# A helical minibinder against oncoprotein-induced transcript 3 protein-like

The starting design is a 64-residue minibinder with two helices, the first of which lies across a loop-rich patch of oncoprotein-induced transcript 3 protein-like from Batoidea, the rays. All structures and binding outcomes here come from a prediction model, not from experiment.

Target sequence: MSPAELRVVLLILGFLVTDSALGDPCDTHTVLDQPWRSTDCNCTKCTGGEWKGDKNLAVGWYRFNSSGGSKIPEMVVPQGCCCGKKSGWLNGPHPNVGEGEVTRTVCFSKDENPCEKNQEIRVKNCSGYFVYRLWPTTGNDSVYCT

Starting binder: NQRLQRLIRQEYRVQLRAIRQEARNASRRGRGGLSPQQQRQQRQRNKQELRQIQRQIQQVRAQQ

The predicted pose of the binder on its target:
């Protein structure tokens, strides 16, 4: 099947051709701008008691652009922060510009375990901001923190 | 890396201790709890301990 035939099939199915993965993720991504995603938040303080989660997050490229931060923290985040019962933090350094797109692990803090579960993601340095290829979290209560 | 994992767990324990101390301070105001100055000193000690652990984590990661 040629690339052109594949594109026509995907357009007919109504999916995927407009997915942000088709372009440079630095130019084409979804912006997440929820203030509650900040590590300075918990649900009592920021959402009136509502727990948040990323189980409904579509797979795609994202940029964080909130008052609470633009990066997933590189240090462990206590559970309850960013309004999540399991709080996601980046277990490793963000890439330099020259490293391109890299794989990193997000750990989710819960109870006495700073990495009760984890999720591999992709990260790219766009020279002044980061973009992340994210997957939906499992369950109702895991959040990618900022 | 077992040293990195131990340091991350240690960092998390200090964070959890600080959270529990703040909750205790909030519930005990006016009933034998810490003074505002003592609370500031407690927060500063926790902050200094976290910085030291975070530096060690950074050093271990730089060696990999």
């Amino acid at each position: 099947m040629s690339p052109a035939e594949l594109r026509v099939v995907l357009l007919i199915l109504g999916f995927l051709v407009t997915d942000s993965a088709l372009g440079d993720p630095c130019d084409t991504h979804t912006v997440l701008d929820q203030p509650w995603r900040s590590t300075d938040c918990n649900c009592t303080k920021c959402t009136g008691g509502e727990w948040k989660g990323d189980k409904n997050l579509a797979v795609g490229w994202y940029r964080f652009n909130s008052s609470g931060g633009s990066k997933i923290p590189e240090m462990v985040v206590p559970q309850g922060c960013c309004c999540g019962k399991k709080s996601g933090w980046l277990n490793g350094p963000h890439p330099n510009v020259g490293e391109g797109e890299v794989t990193r692990t997000v750990c989710f803090s819960k109870d006495e375990n700073p990495c009760e579960k984890n999720q591999e993601i992709r990260v790219k340095n766009c020279s002044g901001y980061f973009v992340y290829r994210l997957w939906p979290t499992t369950g109702n209560d895991s959040v990618y923190c900022t | 890396n077992q040293r990195l994992q131990r340091l991350i767990r240690q960092e998390y324990r200090v964070q959890l201790r600080a959270i529990r101390q703040e909750a205790r301070n909030a519930s005990r105001r006016g009933r034998g709890g810490l003074s505002p100055q003592q609370q500031r000193q407690q927060r500063q000690r926790n902050k200094q301990e976290l910085r030291q652990i975070q530096r060690q984590i950074q050093q271990v990661r730089a060696q990999q």

On helix 1, Y12 sits between the target's V76 and P78 on one side and its S109 and D111 to P114 on the other, hydrogen bonding to the D111 backbone. Binder I8 rests on target W89 and P114, and R9 also reaches P114. The binder's E11, Q15 and I19 follow the target loop from V76 to P78. From helix 2, R61 hydrogen bonds to target N91. Each mutant is made from the best design so far, the template, and compared with it.

## The middle of helix 1

Q15->I/I19->V is predicted to be harmless, but no improvement, so the template stays. Isoleucine gives up the glutamine's hydrogen bond to the target's V76 backbone, keeps the packing on V76 and P78, and adds M75. The shorter valine only grazes P78. Gains and losses may simply cancel.

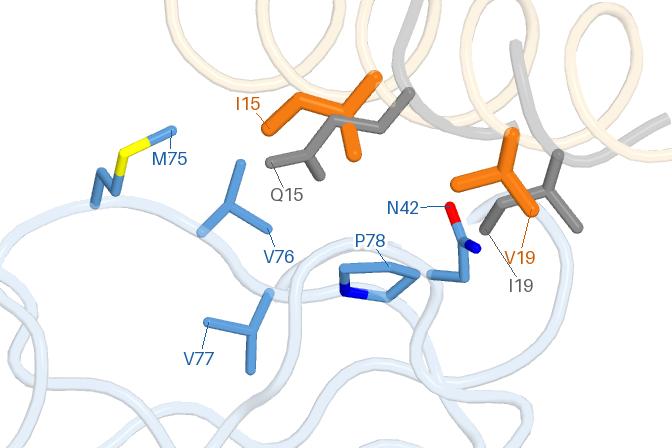
Q15->I/I19->V beside target M75, V76 and P78, with old side chains in gray, new ones in orange and target residues in blue. Here and below, any dashes link polar atoms that lie close in one sampled model; the text goes by what most predictions agree on, which may be fewer bonds.

Y12->W is computed to be strongly unfavorable. The tyrosine fits between two target loops, whereas the tryptophan mutant cannot be placed with confidence. The larger ring probably suits neither the space nor the geometry of the bond to target D111.

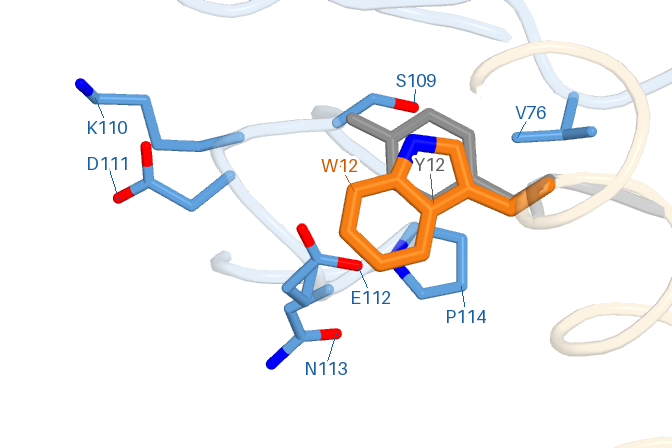
Y12->W laid onto the template's pose, with target V76 and S109 to P114.

Y12->A is predicted to be harmful, though less so than tryptophan. No reliable pose emerges here either. A methyl group can replace neither the ring's broad packing nor its hydrogen bond, but an empty space may be easier to tolerate than an overfilled one.

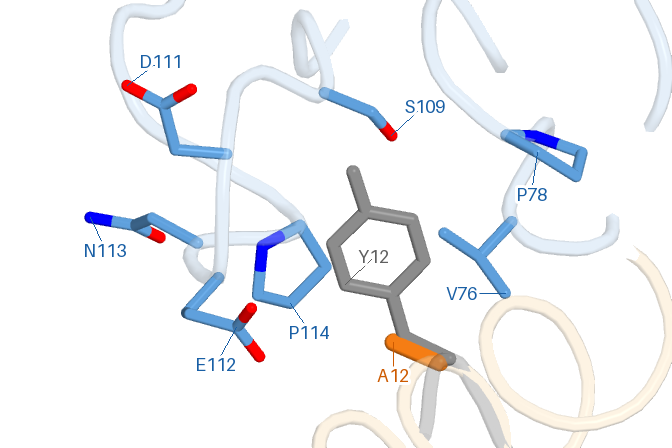
Y12->A superposed on the template, among target V76, P78, D111 and P114.

The pair Y12->E/Q15->L comes out as very unfavorable in the computation, and its placement is uncertain. Glutamate would bring negative charge near the target's D111 and E112, while leucine cannot hydrogen bond to the V76 backbone. Either could contribute.

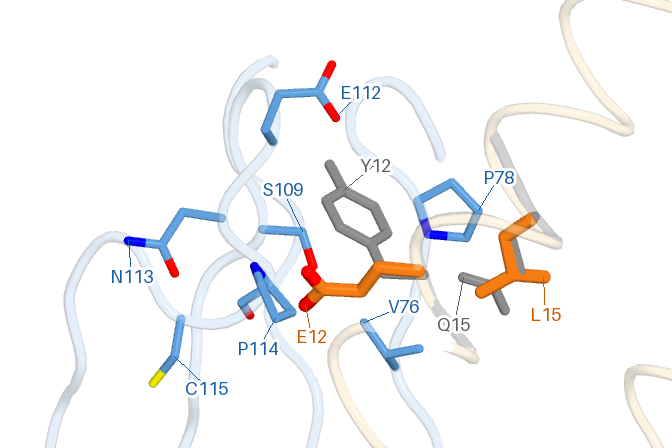
Y12->E/Q15->L overlaid on the template's pose, near target V76, P78, E112 and P114.

## Helix 1 along W89 and the V76 loop

I8->L/L16->P is predicted to be very harmful. In the template, I8 lies on target W89 and P114, and L16 just brushes D111 and E112; the mutant has no dependable pose to compare. I suspect the proline, which breaks a helix's backbone hydrogen bonding, but its effect cannot be separated from the leucine's.

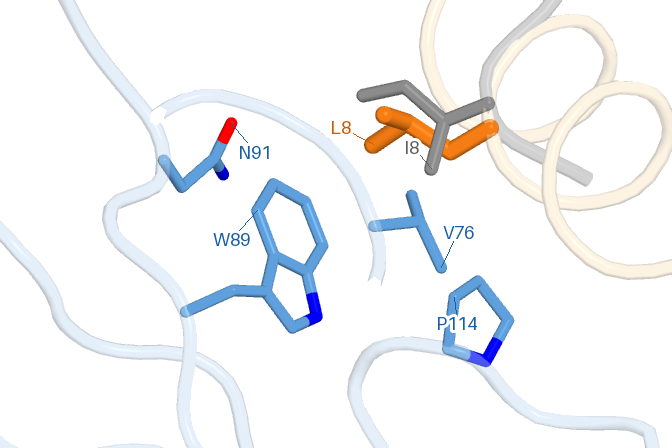
The I8->L substitution, with target V76, W89, N91 and P114.

I8->Q is computed to be strongly favorable, and this mutant becomes the template. Glutamine keeps the contact with target W89, trades P114 for V76, and adds a hydrogen bond to N91. The site is partly greasy and partly polar, which likely suits a side chain that packs with its stem and bonds with its tip.

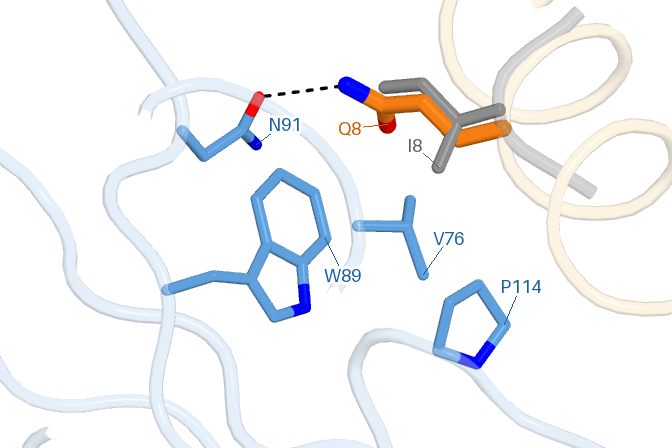
I8->Q among target V76, W89, N91 and P114.

For E11->M the prediction is neutral, and glutamate is retained. Methionine adds target M75 to the existing contact with V76, but the extra hydrophobic packing brings no evident benefit.

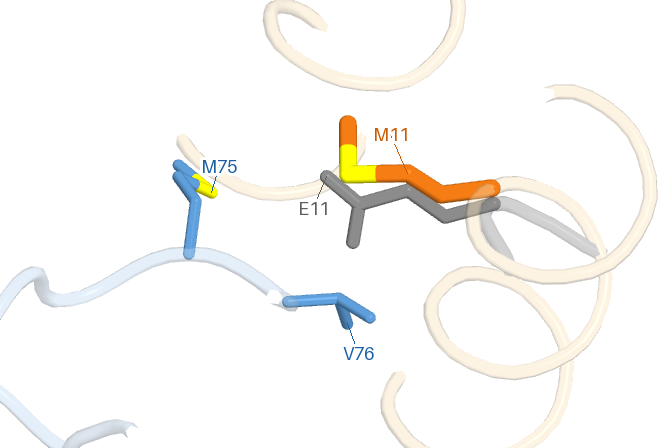
E11->M next to target M75 and V76.

E11->Q is predicted to be harmful. Yet glutamine keeps target V76, reaches M75 and hydrogen bonds to the V76 backbone, so the contacts do not explain the result. Nor does losing the charge alone, since methionine is also uncharged.

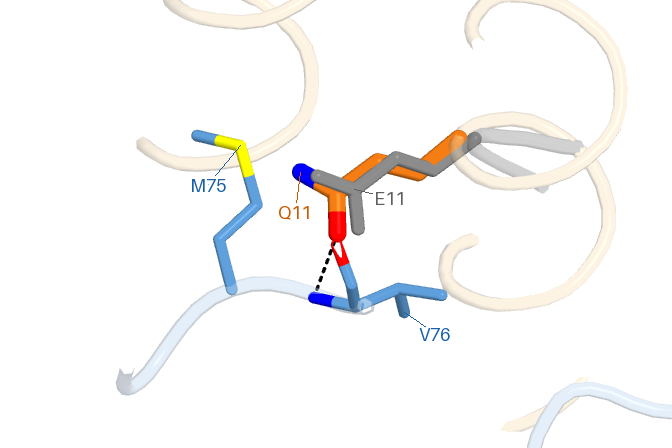
E11->Q alongside target M75 and V76.

Together, Y12->F/R61->V are computed to be highly unfavorable, leaving the binding mode unresolved. Phenylalanine lacks the hydroxyl for bonding to target D111. On helix 2, valine cannot stand in for an arginine that, in this template, bonds to the target's E74 backbone and N91 and lies against G92. I cannot say which loss matters more.

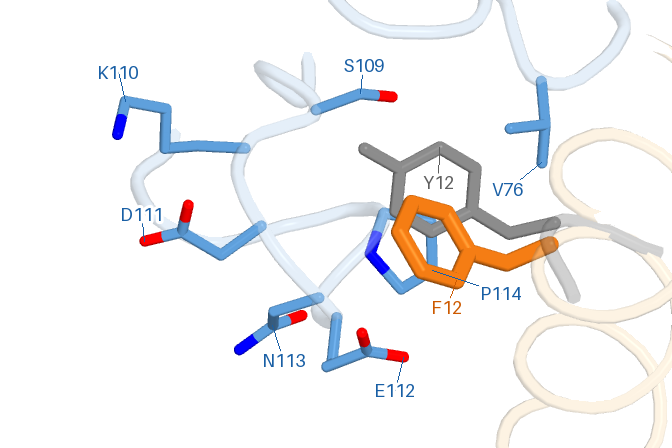
Y12->F laid onto the template's pose, facing target V76 and S109 to P114.

Y12->P is predicted to be severely harmful, and the model finds no convincing pose. Like alanine, proline removes the ring that bridges the target loops. It probably also distorts helix 1, which would account for the larger penalty.

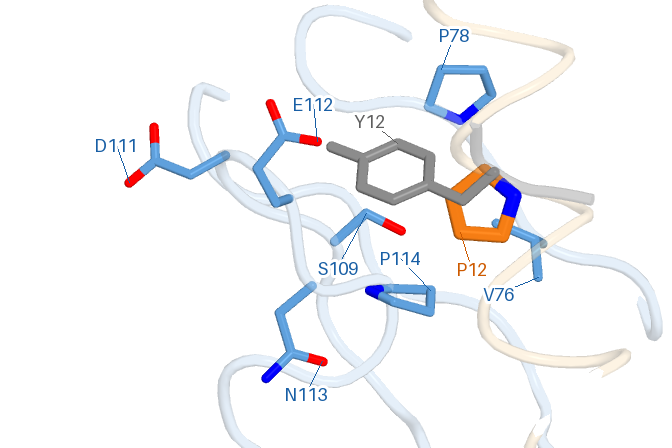
Y12->P superposed on the template, with target V76, P78, D111 and P114.

With E11->I, the computed outcome is strongly unfavorable. Glutamate leans on target V76, but the mutant's contacts cannot be trusted. Since flexible methionine is tolerated, the trouble may be isoleucine's branching close to the backbone rather than its hydrophobicity.

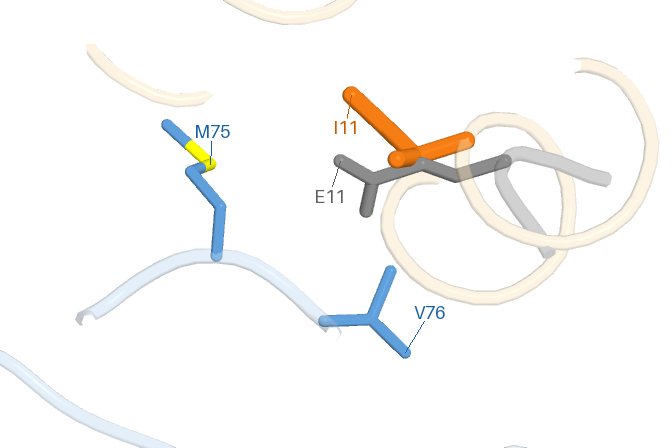
E11->I beside target M75 and V76.

## Both helices around M75 to Q79, and the N91 edge

L16->M/Q58->R is predicted to be helpful, and both substitutions join Q8 in the template. Where leucine only skims target D111 and E112, methionine settles on P78 and Q79. On helix 2, Q58 has no steady partner, whereas arginine lies against target M75. Both long, flexible side chains seem to extend the hold on the same loop, though neither can be credited alone.

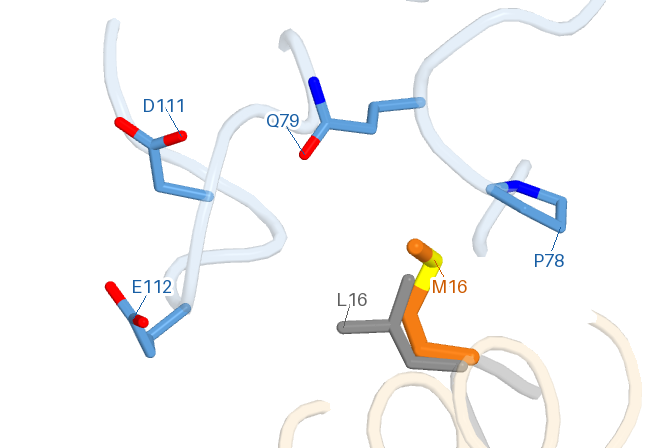
The L16->M substitution, with target P78, Q79, D111 and E112.

Q15->A is computed to be unfavorable. Alanine still touches target P78 but loses both the packing and the backbone hydrogen bond at V76. The earlier mutant carrying I15 lacks that bond too and is tolerated, so covering V76 may matter as much as bonding to it.

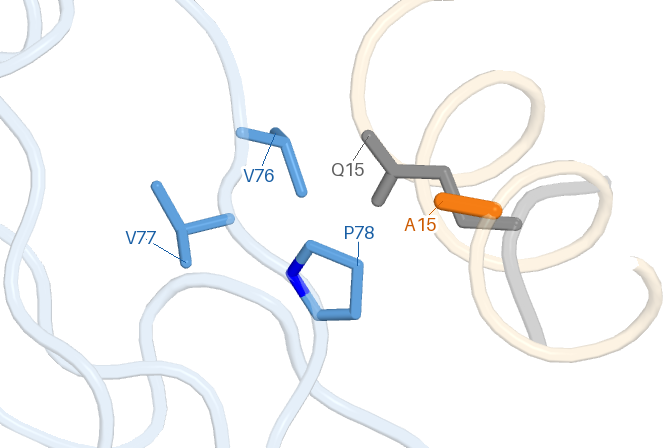
Q15->A against target V76, V77 and P78.

The combination Q15->A/Q54->N is predicted to be very harmful. A15 again keeps only target P78. On helix 2, the shortened residue 54 hardly reaches target M75, and binder I57 and R58 lose it, although E11 picks it up. Loosening both helices from one loop plausibly explains why this fares worse than Q15->A alone.

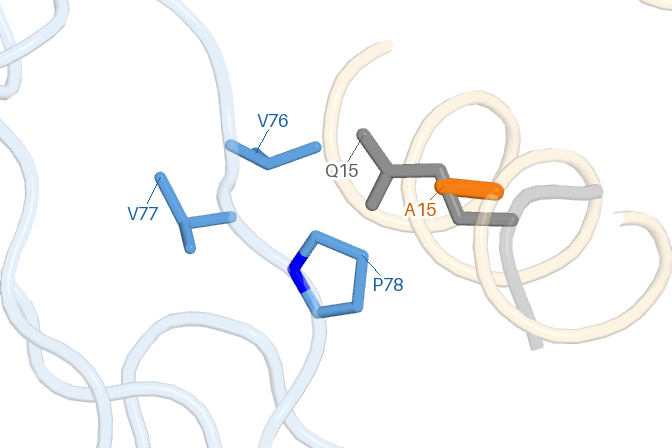
The Q15->A half of the pair, with target V76, V77 and P78.

L4->A, near the start of helix 1, is unfavorable in the prediction. Leucine makes only glancing contact with target N91 and alanine makes no steady contact, which seems too small a difference to explain the result.

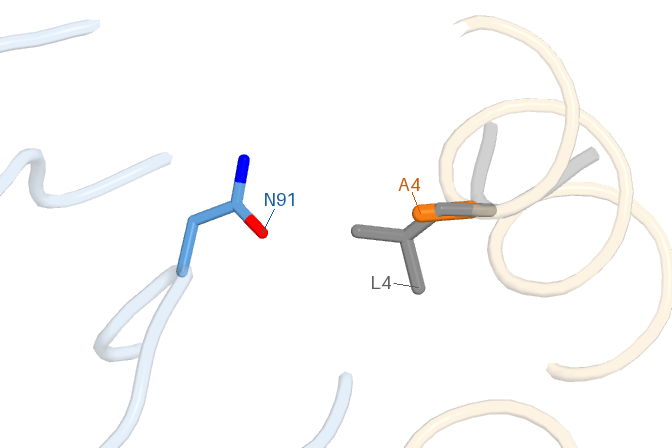
L4->A near target N91.

On its own, Q54->N is predicted to be harmful. Asparagine still meets target M75, but binder R58 no longer does. Removing one methylene may shift how helix 2 sits against that methionine.

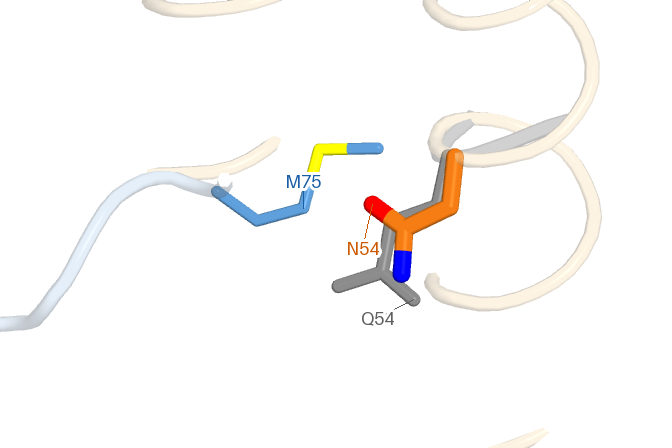
Q54->N beside target M75.

Q48->R/Q54->N is likewise computed to be unfavorable. Binder position 48, on helix 2, has no lasting target contact with either side chain. N54 again keeps target M75 while R58 loses it, so the new arginine appears to change little.

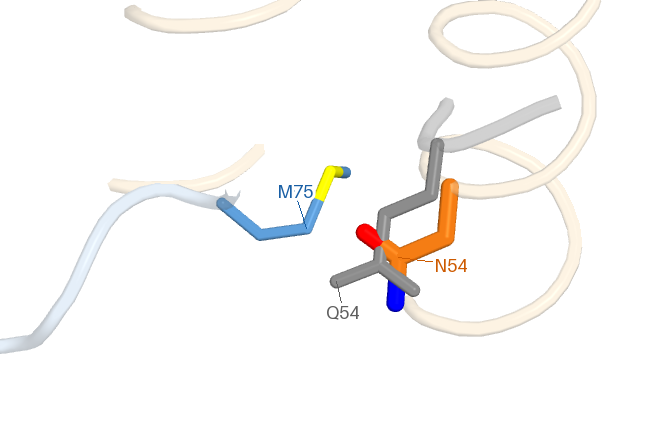
The Q54->N half of the pair, next to target M75.

I19->Y is predicted to be very harmful. The tyrosine keeps target P78 and gains a hydrogen bond to N42, but binder Q15 loses its packing on V76 and R58 comes off M75. The bulky ring on helix 1 may lever the binder away from more valuable contacts.

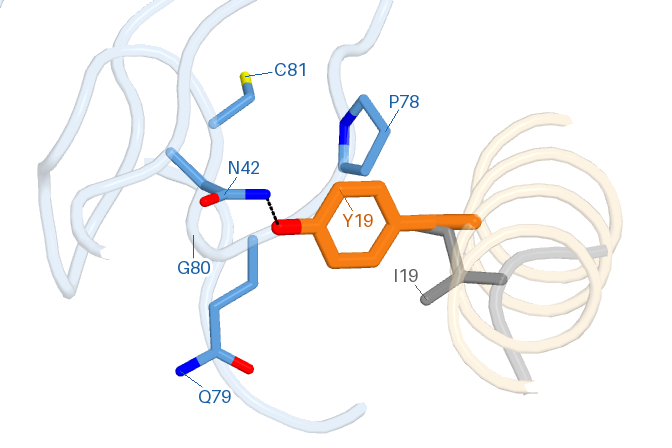
I19->Y with target N42 and P78 to C81.

For Q8->E/Q54->H, the computed result is highly unfavorable, with no well-defined pose. Glutamate would put a charge beside target W89 and remove the amide's ability to donate a hydrogen bond near N91. Histidine would present a rigid ring to target M75 in place of a flexible chain. Their separate effects are unknown.

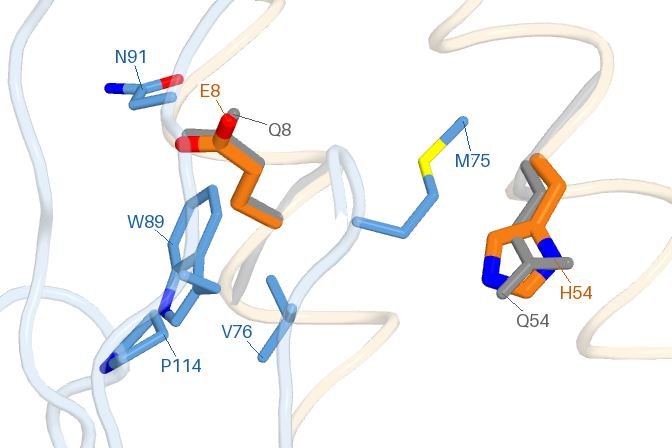
Q8->E/Q54->H laid onto the template's pose, with target M75, V76, W89 and N91.

## The whole interface

The best design carries I8->Q/L16->M/Q58->R. It is predicted to be far more favorable than the start, and its interface is modelled with confidence.

Final binder: NQRLQRLQRQEYRVQMRAIRQEARNASRRGRGGLSPQQQRQQRQRNKQELRQIQRQIRQVRAQQ

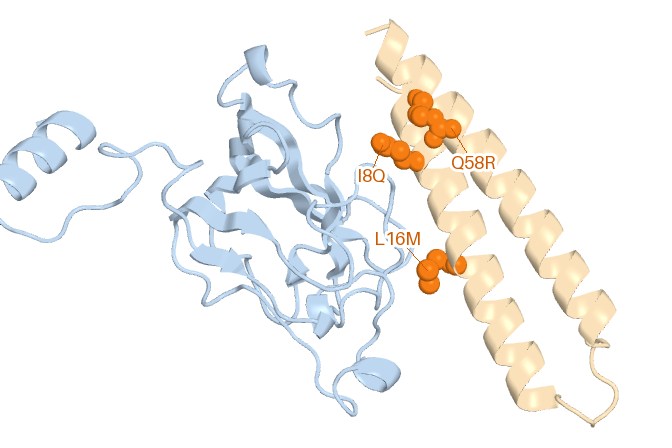
The final complex, with the target in pale blue, the binder in pale orange and the side chains that differ from the start as orange spheres.

The predictions favor a binder that holds the target's E74 to Q79 loop with both helices. On helix 1 they favor tyrosine at 12, spanning from that loop to the D111 backbone, and glutamine at 8, packing on W89 and V76 while bonding to N91. Position 15 appears to need enough length to cover V76, and position 11 accepts glutamate or methionine. Over target P78, the preferred design has methionine at 16 and a modest aliphatic side chain at 19. On helix 2, it gathers Q54, I57 and R58 around target M75, with R61 bonding to E74 and N91, although M16, R58 and R61 are tested only in paired substitutions.

The predictions argue against replacing binder Y12, putting proline in helix 1, using isoleucine or glutamine at 11 or tyrosine at 19, and shortening L4, Q15 or Q54. An added hydrogen bond is not enough by itself: the one that accompanies a predicted gain, at position 8, comes from a side chain that also seems to fit the packing around it.